User: The target is a gamma-glutamylcyclotransferase AIG2-like domain-containing protein from Imperialibacter, possibly just one domain of it.

Target sequence: MKKSDLIFVYGTLMSGFEGPCAVFLRKNASLLGEASCSGYLYRVSWYPGLVLSPEALAFGELYKIKESSEVTFWATLDEYEGVDPMLLVGDEYIRQQIDVRMDSKMLTAWTYLFTGPKKGKPIAGGRFYPDKSAL

Starting minibinder, 77 residues: SEERRRRIRAELAALQREKLAKLRIYREVRRRLRASVAARGIDSESSERLAELSRQAVDALFRVIYRIDDALDELAQ

Structure prediction before any mutation:
């Protein structure tokens, strides 16, 4: 099976965020555009978690990882998300390939899926926004 | 020069150790944050304090990561 060079991000790594890991991602990958997948977003803390489900849409951004950066890219992000790079499993997230939609195309992309307990209702509208009064 | 390259390699070794220390701190703070959210909710005072500490730990970690990147670039010249 061919492994994707795409990553789908739905939280603090999106282009509207200024955190140092978001800056790292933009240095090592190119934004392709907005995308969606079948799932719910939950507020974990200052960051969200994606849980797959056929019942809802979650929105985010699709990035193409620069070939020259691929090894360093995954090593850094897996450390940041607490995911074991061999097993692709951590205590809060797992890293897995999923189907995402961009425009009229279905693409396969890596993402971090939340595996912790779901608290409260999903984020309305399936979109996570920066921690400011932007609407 | 050979002395410059040896100095940069020594700096990289120190930075790698510092990165591991910062990563350990970040993982511990994030673990405590998750426990606090589970016990007291996302908006509790303790959870908000731990969320701020988590953001600070991420900043500290990435400052070291960028210094490693700079040192590697210098070594390659």
């Amino acid at each position: 099976m061919k492994k994707s060079d795409l990553i789908f991000v739905y939280g603090t790594l999106m282009s509207g965020f200024e955190g140092p890991c978001a800056v790292f991602l933009r240095k090592n990958a190119s934004l392709l555009g907005e995308a969606s997948c079948s799932g719910y977003l939950y507020r974990v803390s200052w960051y969200p978690g994606l849980v797959l489900s056929p019942e809802a849409l979650a929105f985010g951004e699709l990035y193409k990882i620069k070939e020259s950066s691929e090894v360093t890219f995954w090593a850094t992000l897996d450390e940041y998300e607490g995911v074991d790079p061999m097993l692709l499993v951590g205590d809060e997230y797992i890293r897995q390939q999923i189907d995402v939609r961009m425009d009229s195309k279905m693409l396969t992309a890596w993402t971090y899926l939340f595996t912790g307990p779901k608290k409260g209702k999903p984020i309305a509208g399936g979109r996570f926004y920066p921690d400011k009064s932007a609407l | 020069s050979e002395e410059r390259r040896r100095r940069i390699r020594a700096e990289l070794a120190a930075l790698q150790r510092e990165k591991l220390a910062k990563l350990r701190i970040y993982r511990e703070v994030r673990r405590r944050l998750r426990a606090s959210v589970a016990a007291r909710g996302i908006d509790s005072e303790s959870s908000e304090r731990l969320a701020e500490l988590s953001r600070q730990a991420v900043d500290a970690l990435f400052r070291v990561i960028y210094r490693i990147d700079d040192a590697l670039d210098e070594l390659a010249q």

What is the site like?

Expert: It combines a helical patch of the target, including Pro20, Phe24, Glu79 and Tyr80, with loops bearing Trp46, Tyr47, Asp91 and Glu92. The binder meets it with two helices. Every structure and binding outcome here is a prediction, not an experimental finding. Each variant is compared with the template, the best design so far.

User: Binder Lys19, in the first helix, forms a salt bridge with target Glu79. Assess whether Lys19 to Ala is likely to gain or lose affinity.

Expert: Likely to lose a great deal, and no reliable pose emerges. Alanine has neither the charge nor the reach to pair with Glu79, which suggests the bridge matters.

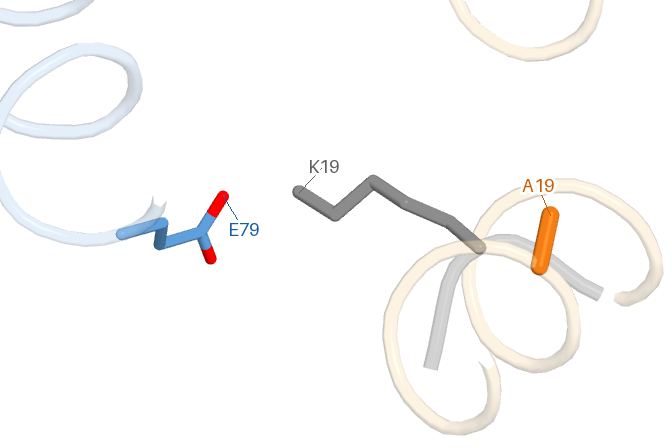
Lys19 to Ala near target Glu79, laid onto the template's pose, with the old side chain gray, the new one orange and target residues blue. Throughout, dashed lines are the polar contacts of just the one model drawn; a bond that most other predictions lack is treated as absent in the text.

User: Binder Val58, in the second helix, rests against target Pro20 and Tyr80. If we change Val58 to Ile, do we lose affinity?

Expert: Yes, predicted affinity falls sharply, with no trustworthy placement of the binder. The space may be too snug for even one more carbon.

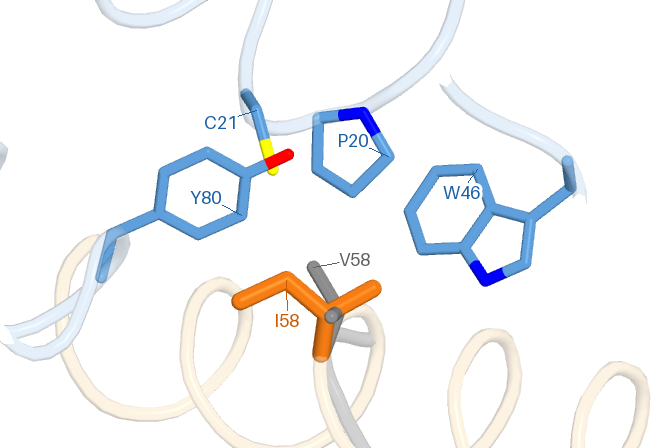
Val58 to Ile, with target Pro20, Cys21, Trp46 and Tyr80.

User: Binder Arg34, in the first helix, pairs with target Asp91 and lies against Glu92. Claim: the Arg34 to Tyr variant and the template bind about equally. True or false?

Expert: False; the variant is predicted to bind worse. Tyrosine contacts target Glu92, Phe114 and Pro117, but this apparently cannot replace a positive charge beside an acidic loop.

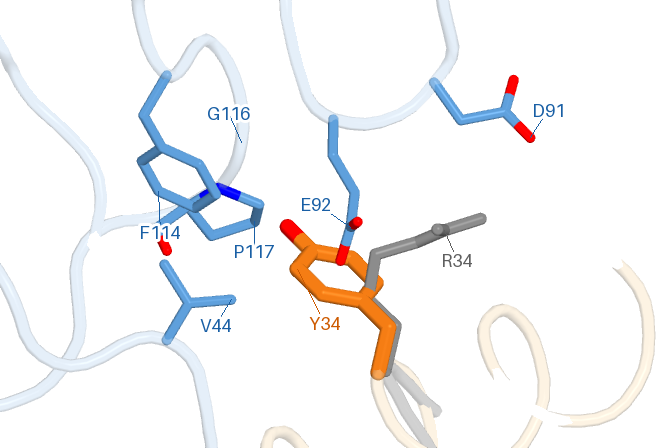
Arg34 to Tyr, with target Asp91, Glu92, Phe114 and Pro117.

User: Binder Leu23 leans on target Glu79, and binder Ile65 grazes target Thr76. Is Leu23 to Trp with Ile65 to Leu likely to gain or lose affinity?

Expert: Likely to lose heavily, and the pose becomes uncertain. Tryptophan may crowd Glu79, but the two mutations cannot be separated.

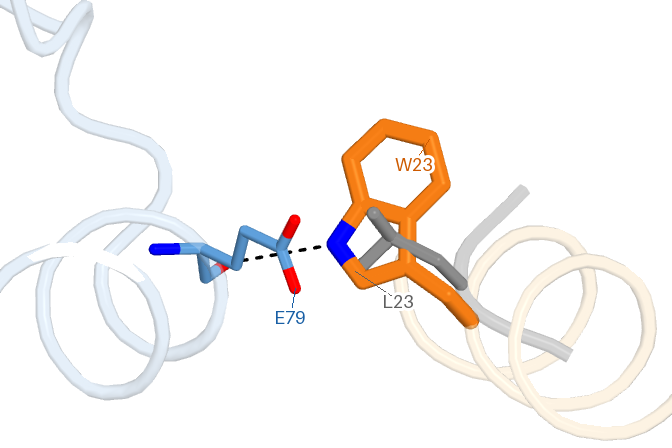
Leu23 to Trp, with target Glu79.

User: Binder Val37 brushes target Val44, while binder Phe62 nestles among target Pro20, Cys21, Phe24, Thr76 and Tyr80. If we make Val37 to Trp and Phe62 to Leu, do we lose affinity?

Expert: Yes, the predicted loss is large, with no convincing complex. Leucine may underfill the pocket, or tryptophan may be too bulky; this pair cannot tell us which.

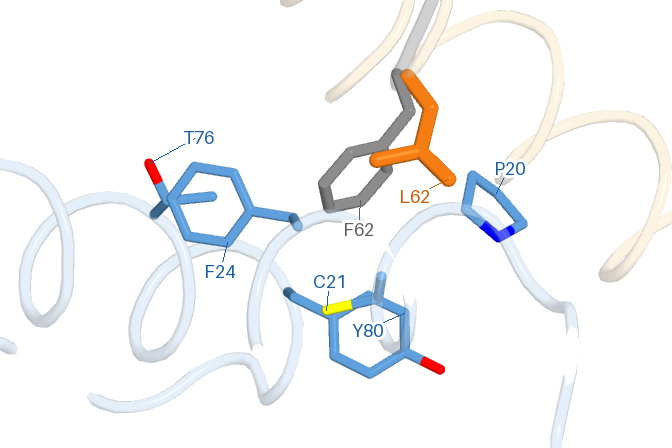
Phe62 to Leu, laid onto the template's pose, with target Pro20, Cys21, Phe24, Thr76 and Tyr80.

User: In the binder's second helix, Ala51 sits against target Trp46, and Asp69 has no lasting target contact. Claim: Ala51 to Gly with Asp69 to Val binds about as well as the template. True or false?

Expert: False; the variant is predicted to bind better, and it becomes the template. Gly51 only skims Trp46, Val69 stays clear of the target, and binder Ser54 loses its packing against Trp46. These contacts do not explain the gain, and neither mutation can be credited from this pair.

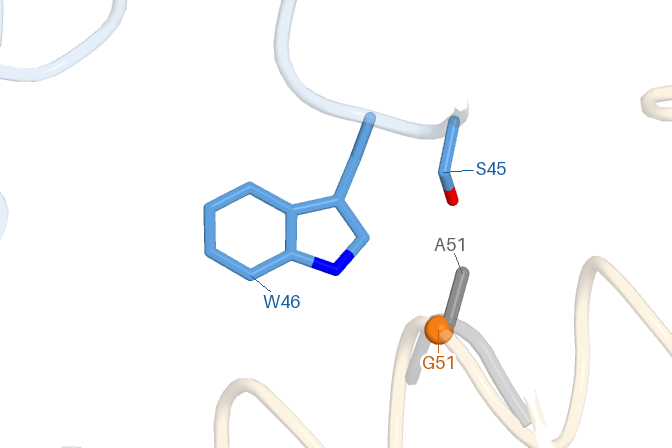
Ala51 to Gly, with target Ser45 and Trp46.

User: In this template, binder Ser54 hydrogen-bonds to target Trp46. Assess whether Ser54 to Asp is likely to gain or lose affinity.

Expert: Likely to gain, so Asp54 joins the template. It keeps the hydrogen bond and also presses against Trp46, although binder Arg34 loses a salt bridge to target Glu92. A carboxylate is a good acceptor for the indole NH, which may account for the improvement.

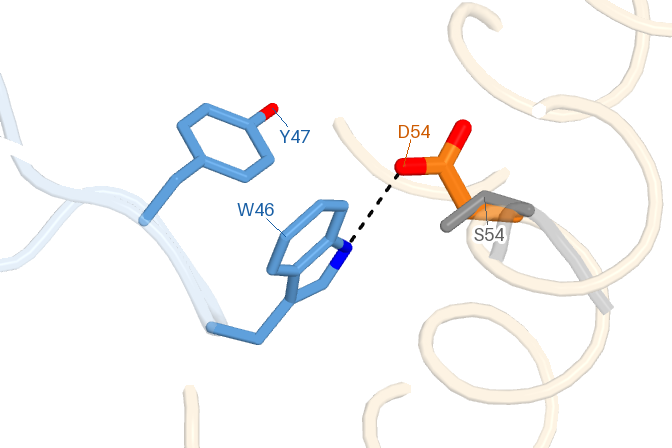
Ser54 to Asp, with target Trp46 and Tyr47.

User: Binder Val37, in the first helix, lightly touches target Val44, Ser45 and Lys119. If we change Val37 to Ile, do we lose affinity?

Expert: Yes, predicted affinity falls. Isoleucine makes the same faint contacts, while others rearrange: binder Leu33 leaves target Ser45, and binder Val58 trades target Pro20 for Trp46. The added bulk may nudge the binder out of its fit.

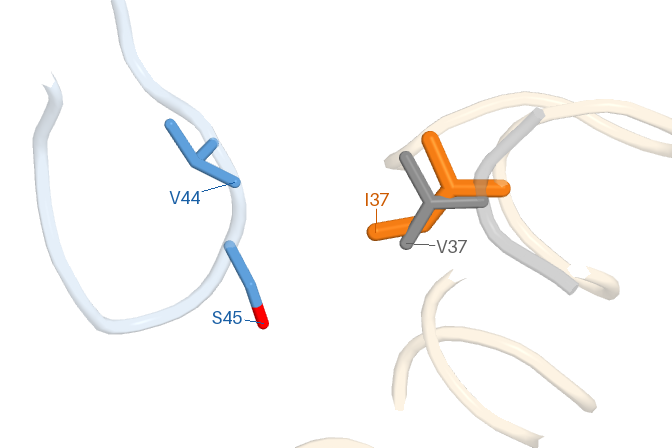
Val37 to Ile, with target Val44 and Ser45.

User: Binder Arg30, in the first helix, lies against target Tyr47, hydrogen-bonds to it and forms a salt bridge with Glu92. Claim: Arg30 to Tyr leaves binding about equal. True or false?

Expert: False; predicted binding is far worse, with no dependable pose. A rigid, neutral ring probably cannot reproduce arginine's long reach and charged hydrogen bonding.

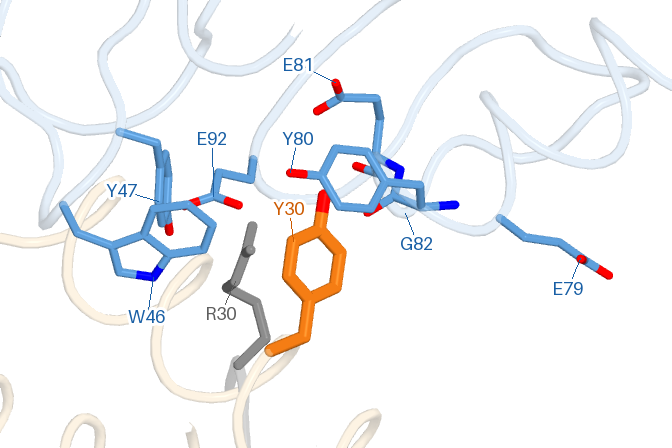
Arg30 to Tyr, laid onto the template's pose, with target Trp46, Tyr47, Tyr80 and Glu92.

User: Binder Arg27 just reaches target Glu79. Binder Arg34 contacts target Asp91 and Glu92, with a salt bridge to Asp91. Is Arg27 to Leu with Arg34 to Gln likely to gain or lose affinity?

Expert: Likely to lose substantially, and the binder finds no clear position. Removing two positive charges opposite acidic residues is a plausible cause, though each mutation's share is unknown.

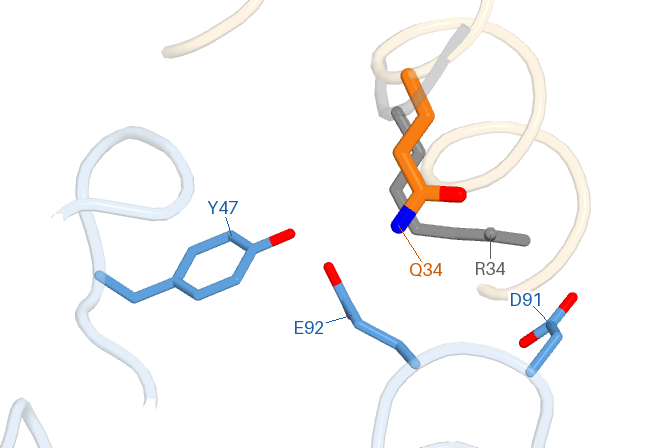
Arg34 to Gln, laid onto the template's pose, with target Tyr47, Asp91 and Glu92.

User: Binder Asp59 grazes target Pro20, and binder Phe62 fills the pocket between target Pro20, Phe24 and Tyr80. If we make Asp59 to Arg and Phe62 to Glu, do we lose affinity?

Expert: Yes, predicted affinity drops steeply, leaving no credible pose. Burying a carboxylate in a largely nonpolar pocket should be costly, but Arg59 may contribute too.

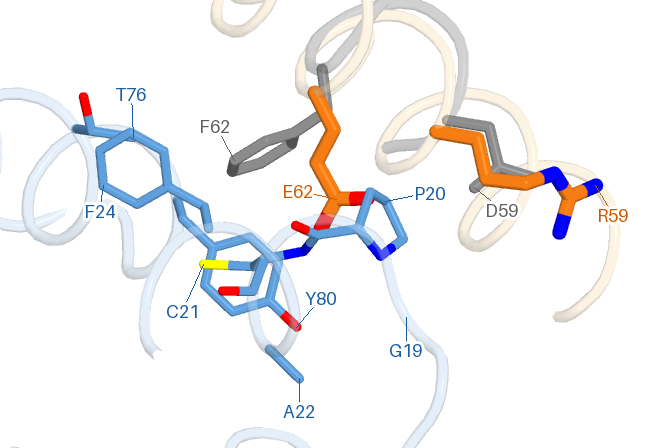
Phe62 to Glu and Asp59 to Arg, laid onto the template's pose, with target Pro20, Cys21, Phe24, Thr76 and Tyr80.

User: Binder Leu33, in the first helix, rests on target Ser45. Claim: the Leu33 to Tyr variant binds about as well as the template. True or false?

Expert: False; it is predicted to bind much worse. Tyrosine keeps the contact and adds a hydrogen bond to Ser45. However, binder Ala38 loses a backbone hydrogen bond to target Lys119, and binder Asp54 no longer presses against target Trp46. The larger ring may displace its neighbors.

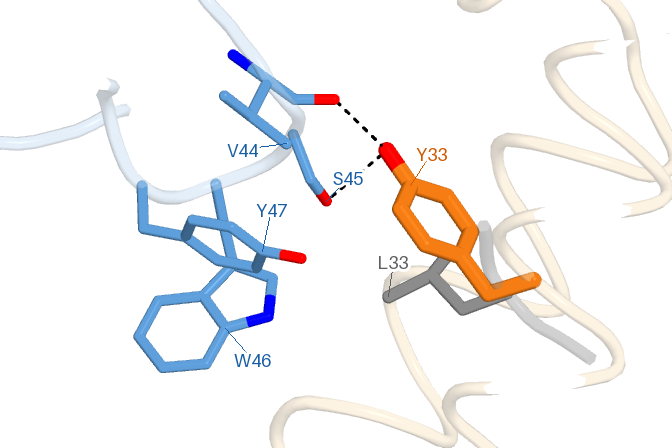
Leu33 to Tyr, with target Val44, Ser45, Trp46 and Tyr47.

User: Binder Gly51 only skims target Trp46. Assess whether Gly51 to Ala is likely to gain or lose affinity.

Expert: Likely neither; affinity probably holds, and the template keeps Gly51. Alanine touches Trp46 just as lightly, with some contacts reshuffling nearby. This hints that the earlier paired gain came from Asp69 to Val, though Asp54 has been added since.

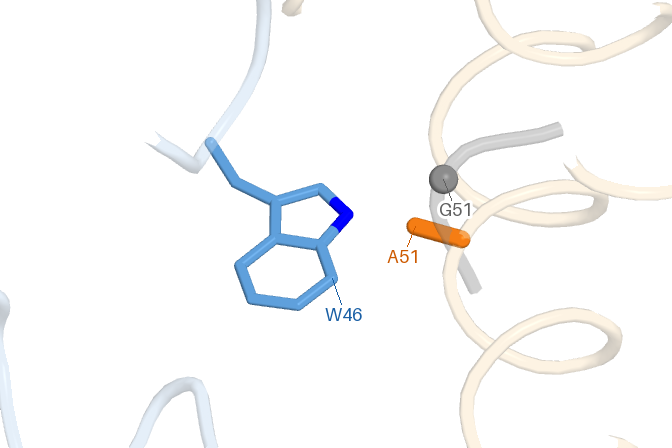
Gly51 to Ala, with target Trp46.

User: Binder Arg30 engages target Tyr47 and Glu92, and Ile42, in the binder's loop, lies against target Arg43 and Val44. If we make Arg30 to His and Ile42 to Pro, do we lose affinity?

Expert: Yes, predicted affinity falls. His30 still meets Tyr47 but has only a hydrogen bond to Glu92 in place of the salt bridge, and Pro42 makes just glancing contacts. Binder Arg34 also loses its bridge to target Asp91. Weaker charge pairing or a stiffer loop could be responsible.

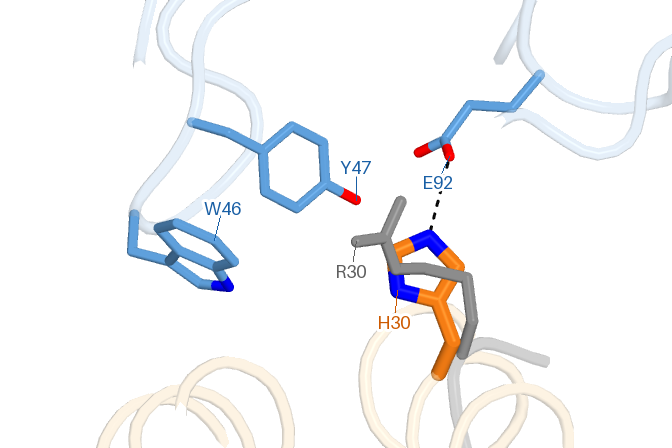
Arg30 to His, with target Trp46, Tyr47 and Glu92.

User: Binder Phe62 contacts target Pro20, Cys21, Phe24, Thr76 and Tyr80. Claim: Phe62 to Leu alone leaves binding about equal. True or false?

Expert: False; predicted binding is far worse, and no pose is convincing. This mutation is damaging even without Trp37. Leucine is still hydrophobic, so the pocket seems to need the size and flat shape of the ring.

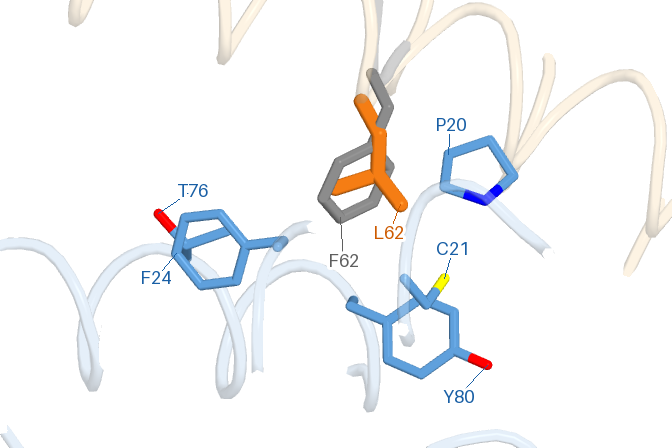
Phe62 to Leu, with target Pro20, Cys21, Phe24, Thr76 and Tyr80.

User: Binder Tyr26, in the first helix, lies against target Tyr80 and hydrogen-bonds to its backbone. Is Tyr26 to Phe likely to gain or lose affinity?

Expert: Likely to gain, and Phe26 enters the template. The ring stays against Tyr80 without the hydrogen bond, and the pose shifts. Binder Lys19 adds packing with target Glu79, while binder Arg30 moves from target Tyr47 and Glu92 to lie against Trp46 and hydrogen-bond to Tyr80. Removing the hydroxyl may let the binder settle into a better fit.

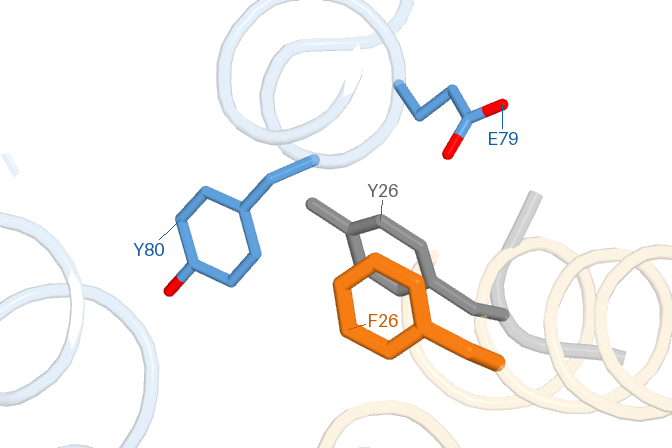
Tyr26 to Phe, with target Glu79 and Tyr80.

User: Binder Arg30 now touches target Trp46 and hydrogen-bonds to Tyr80. If we change only Arg30 to His, do we lose affinity?

Expert: Yes, the predicted loss is large. Histidine hydrogen-bonds to target Tyr47 and Glu92 instead, and binder Arg34 loses contact with target Trp46 and Tyr47. As with tyrosine here, a mostly neutral ring seems a poor substitute for a long, flexible cation.

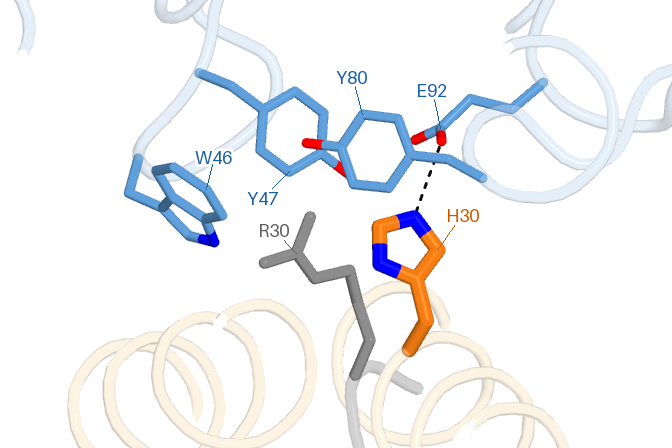
Arg30 to His, with target Trp46, Tyr47, Tyr80 and Glu92.

User: Binder Arg55, in the second helix, only brushes target Ala134. Claim: the Arg55 to Leu variant and the template bind about equally. True or false?

Expert: False; the variant is predicted to bind far worse. Leucine makes no lasting target contact, the pose shifts, and binder Arg30 and Arg34 both leave target Trp46. So faint an original contact does not explain the loss; Arg55 may help orient the binder through its charge.

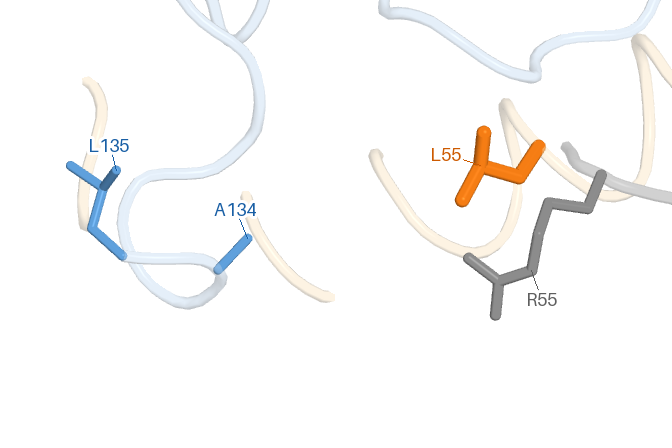
Arg55 to Leu, with target Ala134 and Leu135.

User: Which design is best overall?

Expert: The template carrying Tyr26 to Phe, Ala51 to Gly, Ser54 to Asp and Asp69 to Val. It is predicted to bind far better than the starting design, with a confidently modelled interface.

Its sequence: SEERRRRIRAELAALQREKLAKLRIFREVRRRLRASVAARGIDSESSERLGELDRQAVDALFRVIYRIVDALDELAQ

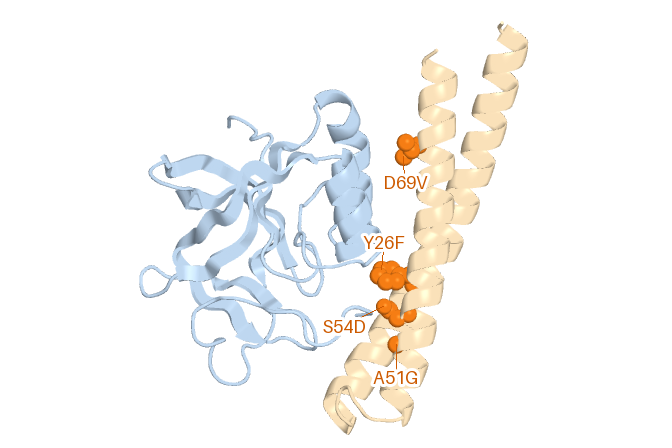
The whole final complex, with the target pale blue, the binder pale orange and side chains that differ from the start as orange spheres.

User: What does this target want from a binder?

Expert: The predictions favor closely fitted nonpolar side chains on the target's helical patch: binder Phe62 in the pocket around Pro20, Phe24 and Tyr80, a compact Val58 against Pro20, and Phe26 against Tyr80. Binder Ile65 and Tyr66 also cover target Phe24.

They also favor long, positive side chains along the first helix: Lys19 pairing with target Glu79, Arg30 reaching target Trp46 and Tyr80, and Arg34 lying across target Trp46 and Tyr47 to pair with Glu92. Binder Leu33 and Val37 complete the packing around Trp46. In the second helix, Asp54 and Arg55 are preferred despite little direct contact in the final pose, and position 51 accepts glycine or alanine.

The changes to avoid, by these predictions, are added bulk at binder positions 33, 37 and 58, loss of the ring at 62, and removal of the positive charge at 19, 30, 34 or 55.